Student: The target is thiamine diphosphokinase from a Spirochaetota bacterium: MVLEVYKLKVLIYLNGNRRSSDFYLEEYKREYRKGDKVICANGGFDFAASIGIKPDVVVGDLDSKKVAISKGIKLIKYPAEKNFSDFELALEYSRRLNPDKIVVYGALGGRKDHEIINLIILAYANIPMVFVEKEIEVYNVRNSLTILDSKGKTCSLVSLSENTIIRNLEGFKYRMANELLNPSSRGLSNIITESTAKIDLEGRAVLFFLNK

The starting design is a 66-residue minibinder: MRLEDGAAVTVRLPDGRTVRVRAERRDAAAVVEALKRALPGFSIRAIISSDGNIVRLTFWDADARR

This is the structural model for those sequences.
Amino acid sequence: MVLEVYKLKVLIYLNGNRRSSDFYLEEYKREYRKGDKVICANGGFDFAASIGIKPDVVVGDLDSKKVAISKGIKLIKYPAEKNFSDFELALEYSRRLNPDKIVVYGALGGRKDHEIINLIILAYANIPMVFVEKEIEVYNVRNSLTILDSKGKTCSLVSLSENTIIRNLEGFKYRMANELLNPSSRGLSNIITESTAKIDLEGRAVLFFLNK
Amino acid sequence: MRLEDGAAVTVRLPDGRTVRVRAERRDAAAVVEALKRALPGFSIRAIISSDGNIVRLTFWDADARR
């Protein structure tokens, strides 16, 4: 029997900080596989275009004037809706595809109010998801996360709910077992010390993984 | 993706090649071990979610040094 690692992966482009254009082009070359879906929300289209990437789908309230979008790009128009962010629009469309994994670019580094909301949405997402920037990756921790071959890397585990319980935090310099982790500075700047690091929790948290 | 006994996996390398490997155990750690054996010129890092999905694989040339 042959199993593929992923049946469907979604790449989302948002309009956050897009410094280091070369990084994002090389990241796309490494991450993209034929059959993946590339989705832009509103200004995320400009981000993708700036690095030479053509999306499969653009979602949002784009005006026809902004849309020189035609050749093989699907436009999904949403009303100018005050209650939904760019990330929420992209995620809503993505969920309909039943992806195994979502990779998000441009979620960080823009307006700080959008950035914090994106992190909260990440923590509550039911799909394995990562925000990717040049020097940092941010993962949702649904129930557990296992990190292989990352000895010496700095990680920060940040709780986004008052009832997060860390069942196990092993393979790190600072360990936890069956401890309450409320939103606080506790969990920042931990260090992976073993070839296998594990996080098991009940609640809402994200893991910041520093690539330095 | 969830791994079963004898799981096979297909990976695209940064140089565009496609590699197919078969893991000896039905878990993502075994998949990573199989990849390491098949790709001795590369270092591999993995982050794995609770459902056994490999959320992120990072490859780099192990000979890239100094």
């Amino acid at each position: 029997m042959v199993l593929e690692v992923y049946k469907l992966k979604v790449l989302i482009y948002l309009n956050g900080n897009r410094r280091s254009s070369d990084f994002y082009l090389e990241e796309y070359k490494r991450e993209y596989r034929k059959g993946d879906k590339v989705i832009c929300a509103n200004g995320g289209f400009d981000f993708a275009a700036s690095i030479g990437i053509k999306p499969d789908v653009v979602v949002g309230d784009l005006d026809s004037k902004k849309v020189a979008i035609s050749k093989g790009i699907k436009l999904i128009k949403y009303p100018a809706e005050k209650n939904f962010s760019d990330f929420e629009l992209a995620l809503e469309y993505s969920r309909r595809l039943n992806p195994d994994k979502i990779v998000v670019y441009g979620a960080l580094g823009g307006r700080k109010d959008h950035e914090i909301i994106n992190l909260i949405i990440l923590a509550y997402a039911n799909i394995p998801m990562v925000f990717v920037e040049k020097e940092i990756e941010v993962y949702n921790v649904r129930n557990s996360l296992t990190i292989l071959d990352s000895k010496g890397k700095t990680c920060s585990l940040v709780s986004l709910s008052e009832n997060t319980i860390i069942r196990n935090l092993e393979g790190f310099k600072y360990r936890m077992a069956n401890e309450l982790l409320n939103p606080s500075s506790r969990g920042l700047s931990n260090i992976i010390t073993e070839s296998t690091a594990k996080i098991d929790l009940e609640g809402r948290a994200v893991l910041f993984f520093l690539n330095k | 993706m969830r791994l079963e006994d004898g799981a096979a996996v297909t990976v695209r390398l940064p140089d565009g090649r496609t590699v197919r490997v078969r893991a000896e155990r039905r878990d993502a750690a075994a998949v990573v071990e199989a990849l390491k054996r098949a790709l001795p010129g590369f270092s591999i890092r993995a982050i794995i979610s609770s459902d056994g999905n490999i959320v992120r694989l990072t490859f780099w040339d192990a000979d890239a040094r100094r």

Where do they meet?

Tutor: The binder's third strand pairs with the target strand running from S144 to L148, beside a hydrophobic patch that includes target Y139 and F209. Its fourth strand reaches target E27, E31 and E137, and its first meets the target's N-terminus. All structures and binding effects here are computed, not measured. We compare each variant with the parent, the best design so far.

Student: How does A46V affect the favourability of binding?

Tutor: It is predicted to go down. In the third strand, valine keeps alanine's backbone hydrogen bond and packing with target L148. The contacts don't explain the loss, though a branched side chain may fit less comfortably.

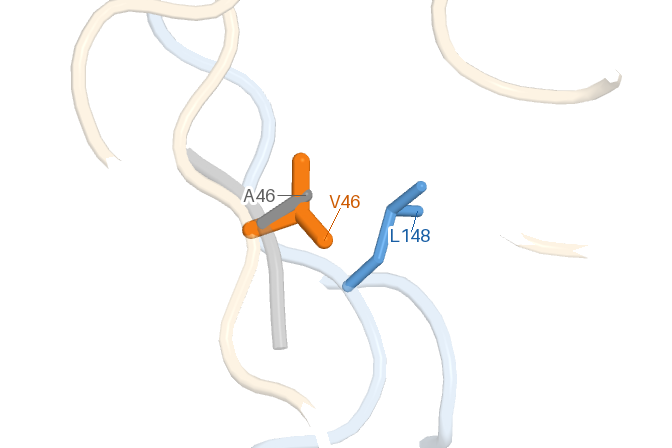
A46V beside target L148, with the old side chain gray, the new one orange and target residues blue. Here and below, any dashes link polar atoms that lie close in one sampled model; some don't hold up in repeat predictions, and the text doesn't count them.

Student: Claim: E4F makes a better binder. Agree or disagree?

Tutor: Disagree; the prediction is about equal. Neither glutamate nor phenylalanine at this loop position makes steady contact with the target.

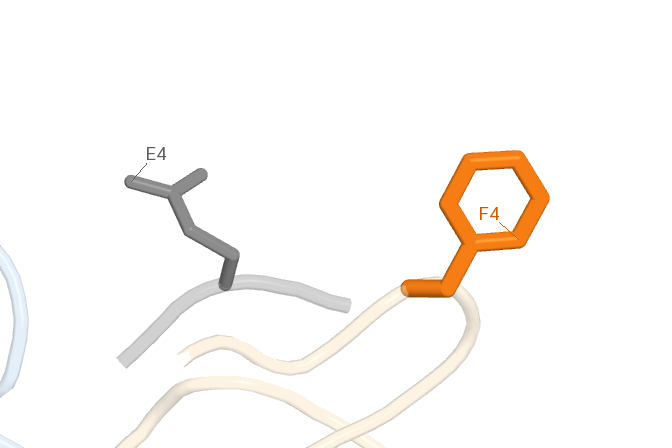
E4F, with the old binder laid onto the new pose and no target residue close enough to draw.

Student: True or false: I48L with R56E would outperform the parent.

Tutor: False; it is predicted to do far worse, with no reliable pose. Binder I48 pairs with the backbone of target T146 and packs against L148, while binder R56 forms salt bridges with target E27, E31 and E137. Glutamate would plausibly be repelled there, but the substitutions share the blame.

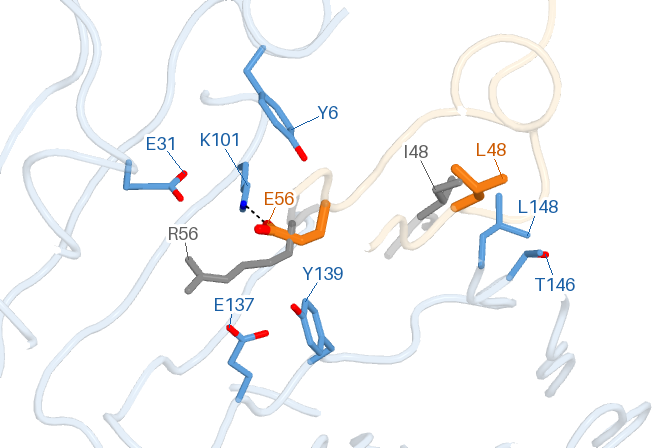
R56E and I48L, with target E31, E137, Y139, T146 and L148 among the residues drawn.

Student: True or false: A46V with I48L changes binding very little.

Tutor: False; predicted binding deteriorates, and the pose is uncertain. Both original residues lie against target L148. A46V is already unfavourable alone, so leucine's part is unclear.

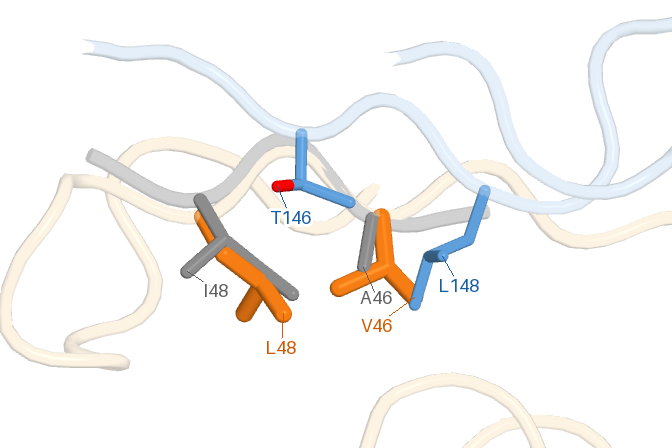
I48L and A46V with target T146 and L148.

Student: Which binds more tightly, the A8V variant or the parent?

Tutor: Neither; they look equivalent in the predictions. In the first strand, alanine's backbone hydrogen bond with target L3 gives way to valine packing against target V2, perhaps an even trade.

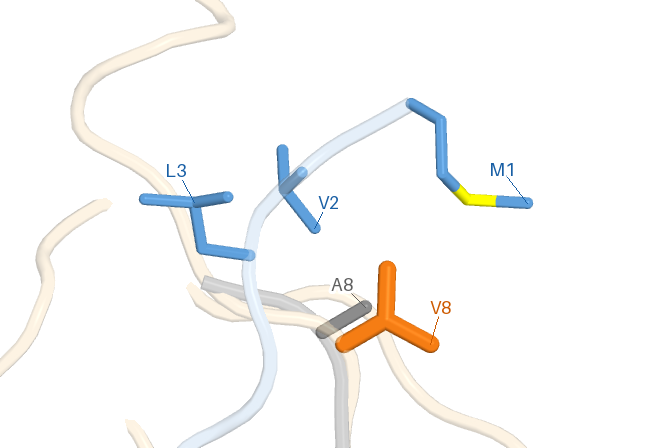
A8V near target M1, V2 and L3, with the old binder laid onto the new pose.

Student: Is I47L with V55K tolerated without loss of affinity?

Tutor: No, predicted affinity falls sharply, and the binder's placement is doubtful. Binder I47 nestles among target Y139, L145, I147 and F209, and binder V55 rests on target V130 and Y139. Lysine brings charge to a greasy surface and leucine changes the shape; either could hurt.

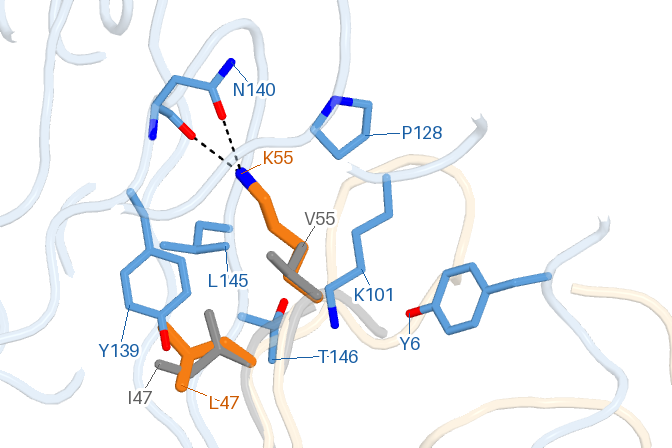
V55K and I47L, with target K101, P128, Y139 and L145 among the residues drawn.

Student: What does M1P do to the favourability of binding?

Tutor: The prediction is essentially unaffected. The binder's terminal methionine lies against target V5 and proline makes no lasting contact, so that packing seems dispensable.

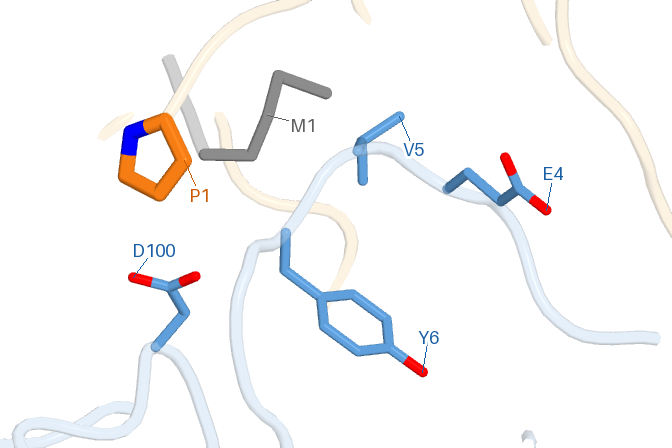
M1P with target E4, V5, Y6 and D100.

Student: Claim: K36I binds better than the parent. Do you agree?

Tutor: No, it is expected to bind worse. The lysine, on the binder's helix, forms a salt bridge with target D149, while isoleucine finds no partner. Losing that charge pair is the likely cost.

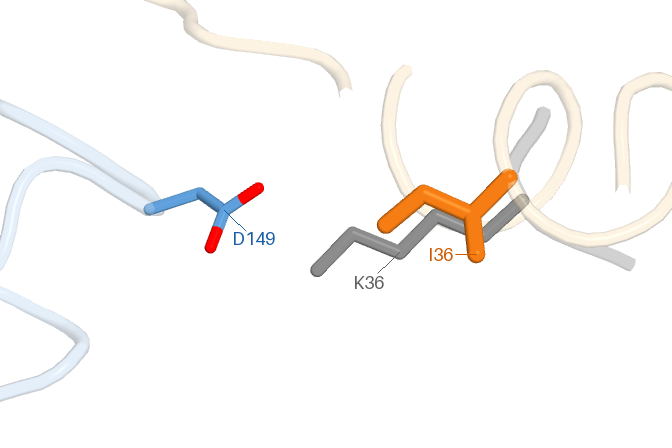
K36I with target D149.

Student: True or false: G6P with A7V would outperform the parent.

Tutor: True, according to the prediction. At the start of the first strand, proline brushes target V2 and L3 where glycine had no steady contact. Valine packs against target V5, whereas alanine only grazed L3. Binder R12 also settles against target K29. Added packing and a stiffer backbone may both help, though neither substitution is isolated. This becomes the parent.

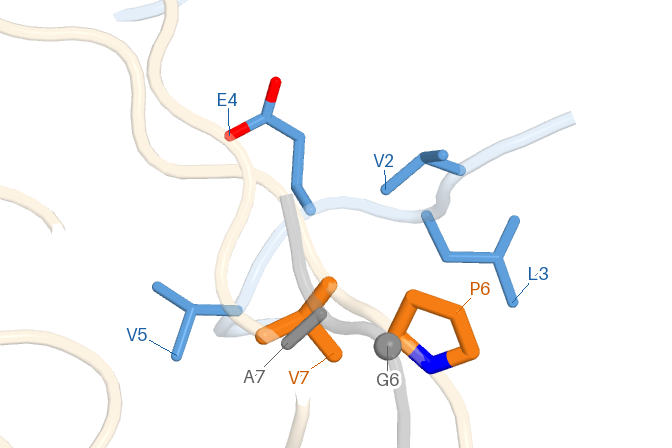
A7V and G6P along target V2 to V5, with the old binder laid onto the new pose.

Student: True or false: I48M with R56Y makes little difference.

Tutor: False; modelled binding deteriorates greatly, with no trustworthy pose. Tyrosine cannot replace arginine's salt bridges to the target glutamates, and methionine lacks isoleucine's strand-favouring branch beside target L148. Either could be responsible.

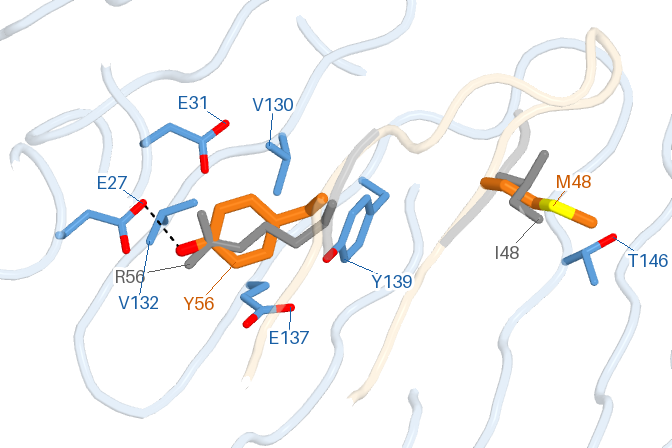
R56Y and I48M, with target E27, E31, E137, Y139 and T146 among the residues drawn.

Student: Which binds more tightly, V7R with R56E or the parent?

Tutor: The parent, by a wide predicted margin; the variant has no dependable pose. It replaces the valine resting on target V5 and reverses the charge facing the target glutamates. Binder I48 is intact this time, which strengthens the suspicion that R56 matters, though V7R could contribute.

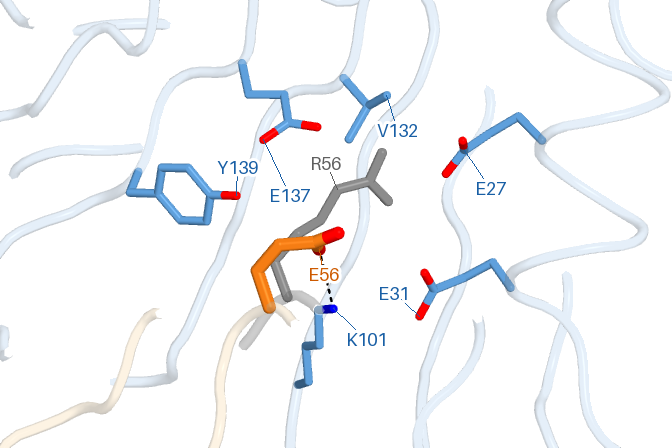
R56E, with target E27, E31, E137 and Y139 among the residues drawn.

Student: Is N53V tolerated?

Tutor: Yes, with predicted affinity about unchanged. This loop asparagine hydrogen-bonds to the backbone of target D100, while valine packs against target K101 and P128. The exchange appears to balance, and the parent stays.

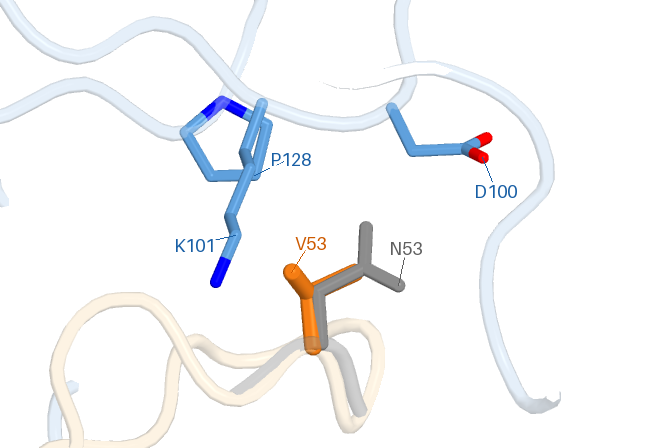
N53V with target D100, K101 and P128.

Student: How does F59I affect the favourability of binding?

Tutor: It goes up greatly in the prediction. Yet neither residue at this fourth-strand position steadily touches the target. Elsewhere, binder T10 gains a backbone hydrogen bond to target E4, and binder R45 loses a hydrogen bond to target N211. Isoleucine may help the binder's own sheet settle, but the contacts hardly explain so large a gain. F59I is carried forward.

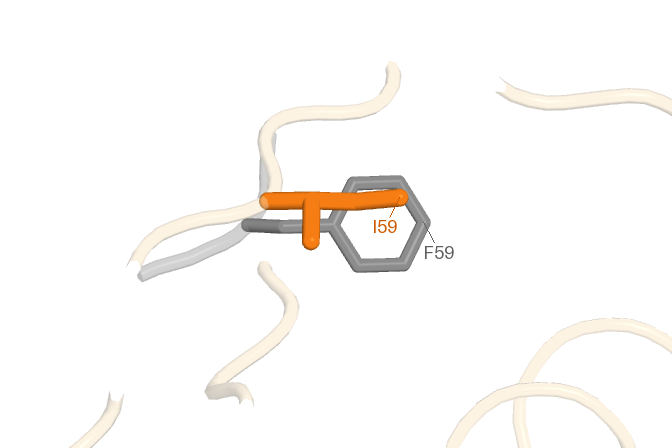
F59I, with no target residue close enough to draw.

Student: Claim: N53V with T58V makes a better binder. Agree or disagree?

Tutor: Disagree; the computed result is about equal. V53 again trades the bond to target D100 for packing, now on target Y6 as well as K101 and P128. Binder position 58 has no steady contact before or after.

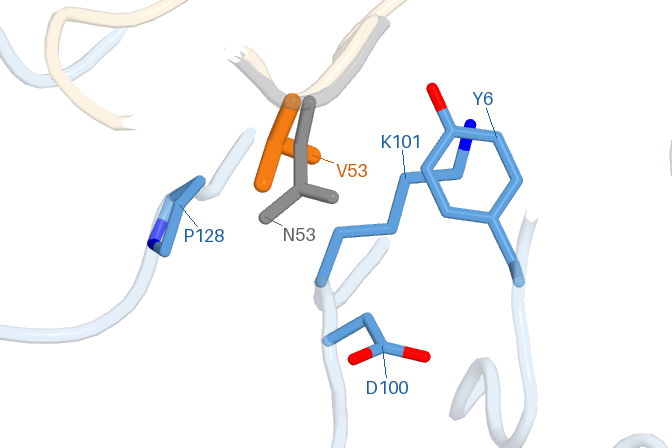
N53V with target Y6, D100, K101 and P128.

Student: True or false: R12E, I48R and S50T together would outperform the parent.

Tutor: False; they are predicted to fall far short, and the pose is unreliable. Binder R12 hydrogen-bonds to the backbone of target K29 and packs on K29 and R30. Binder I48 and S50 pair with target T146 and S144. Arginine beside the hydrophobic target L148 is a plausible problem, but all three remain suspects.

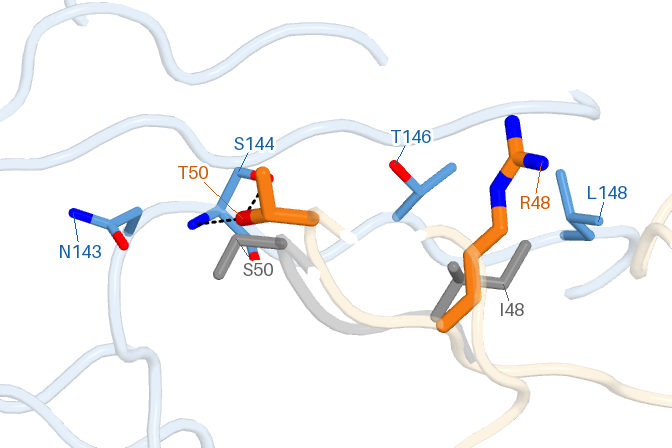
I48R and S50T with target N143, S144, T146 and L148.

Student: True or false: R12F, I44V and I54M together change binding very little.

Tutor: False; predicted binding is far worse. Phenylalanine loses arginine's hydrogen bond and only skims target K29 and R30. V44, like I44, makes glancing contact near target D149, and M54 keeps the backbone bond to target K101. Binder V7 and A8 also lose contacts with target V5 and L3. That suggests the first strand loosens, though no single substitution can be blamed.

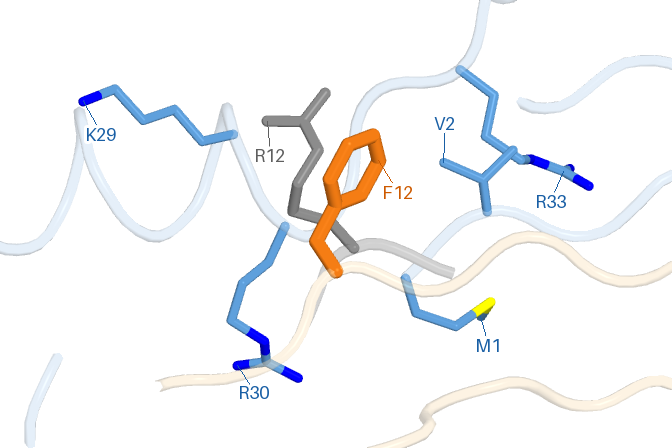
R12F with target M1, V2, K29, R30 and R33.

Student: Which binds more tightly, the parent or the variant with A8V, N53V and D63G?

Tutor: The variant is predicted to, and it becomes the parent. V8 keeps the backbone pairing that A8 now has with target L3 and V5, and packs on target V2 in place of E4. V53 swaps the bond to target D100 for packing on Y6, K101 and P128, and binder I54 gains a backbone bond to target Y6. Position 63 has no steady contact either way. Each valine was neutral alone in an earlier parent, so the gain could come from their combination, the new background or D63G.

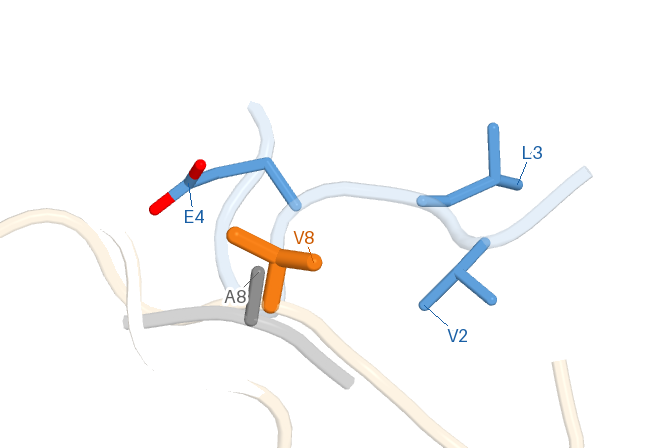
A8V with target V2, L3 and E4.

Student: Is M1Q tolerated without loss of affinity?

Tutor: Yes, predicted affinity is about the same, so the parent stays. Glutamine rests on target L3 just as methionine does. As with M1P, this end of the binder seems undemanding.

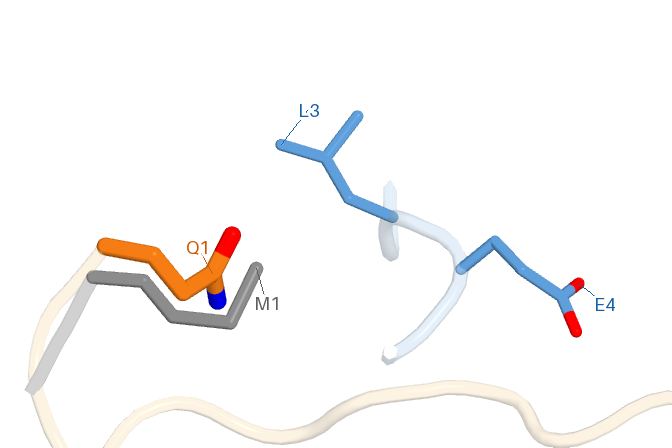
M1Q with target L3 and E4.

Student: Which design is best overall?

Tutor: The one carrying G6P, A7V, A8V, N53V, F59I and D63G. It is predicted to bind far better than the start, with a confidently modelled interface. Its sequence is: MRLEDPVVVTVRLPDGRTVRVRAERRDAAAVVEALKRALPGFSIRAIISSDGVIVRLTIWDAGARR

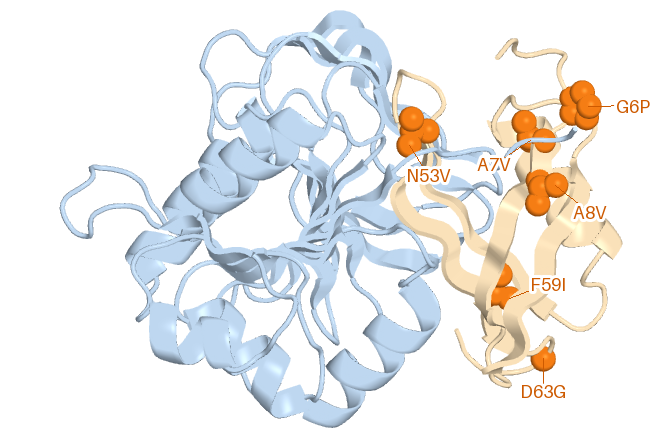
The final complex, with the target pale blue, the binder pale orange and side chains that differ from the start as orange spheres.

Student: What does this target want from a binder?

Tutor: The predictions favour strand pairing in two places. Binder A46, I48 and S50 run along target L148, T146 and S144, with alanine preferred over valine at 46. The first strand pairs with target L3 and V5, with proline at 6 and valines at 7 and 8 supplying compact hydrophobic packing.

They also favour lysine at binder 36 for target D149, and isoleucine over phenylalanine at 59, away from the interface. Keep binder I47 and V55 on the hydrophobic patch around target Y139, R56 facing the glutamate cluster, and R12 against target K29, although the evidence for these and for I48 comes from combined substitutions. Binder positions 1, 4, 53 and 58 accept the alternatives tried.

Avoid putting charge on the hydrophobic patch, removing the positive partners of the target's acidic residues, or assuming that a conservative substitution in the third strand is harmless.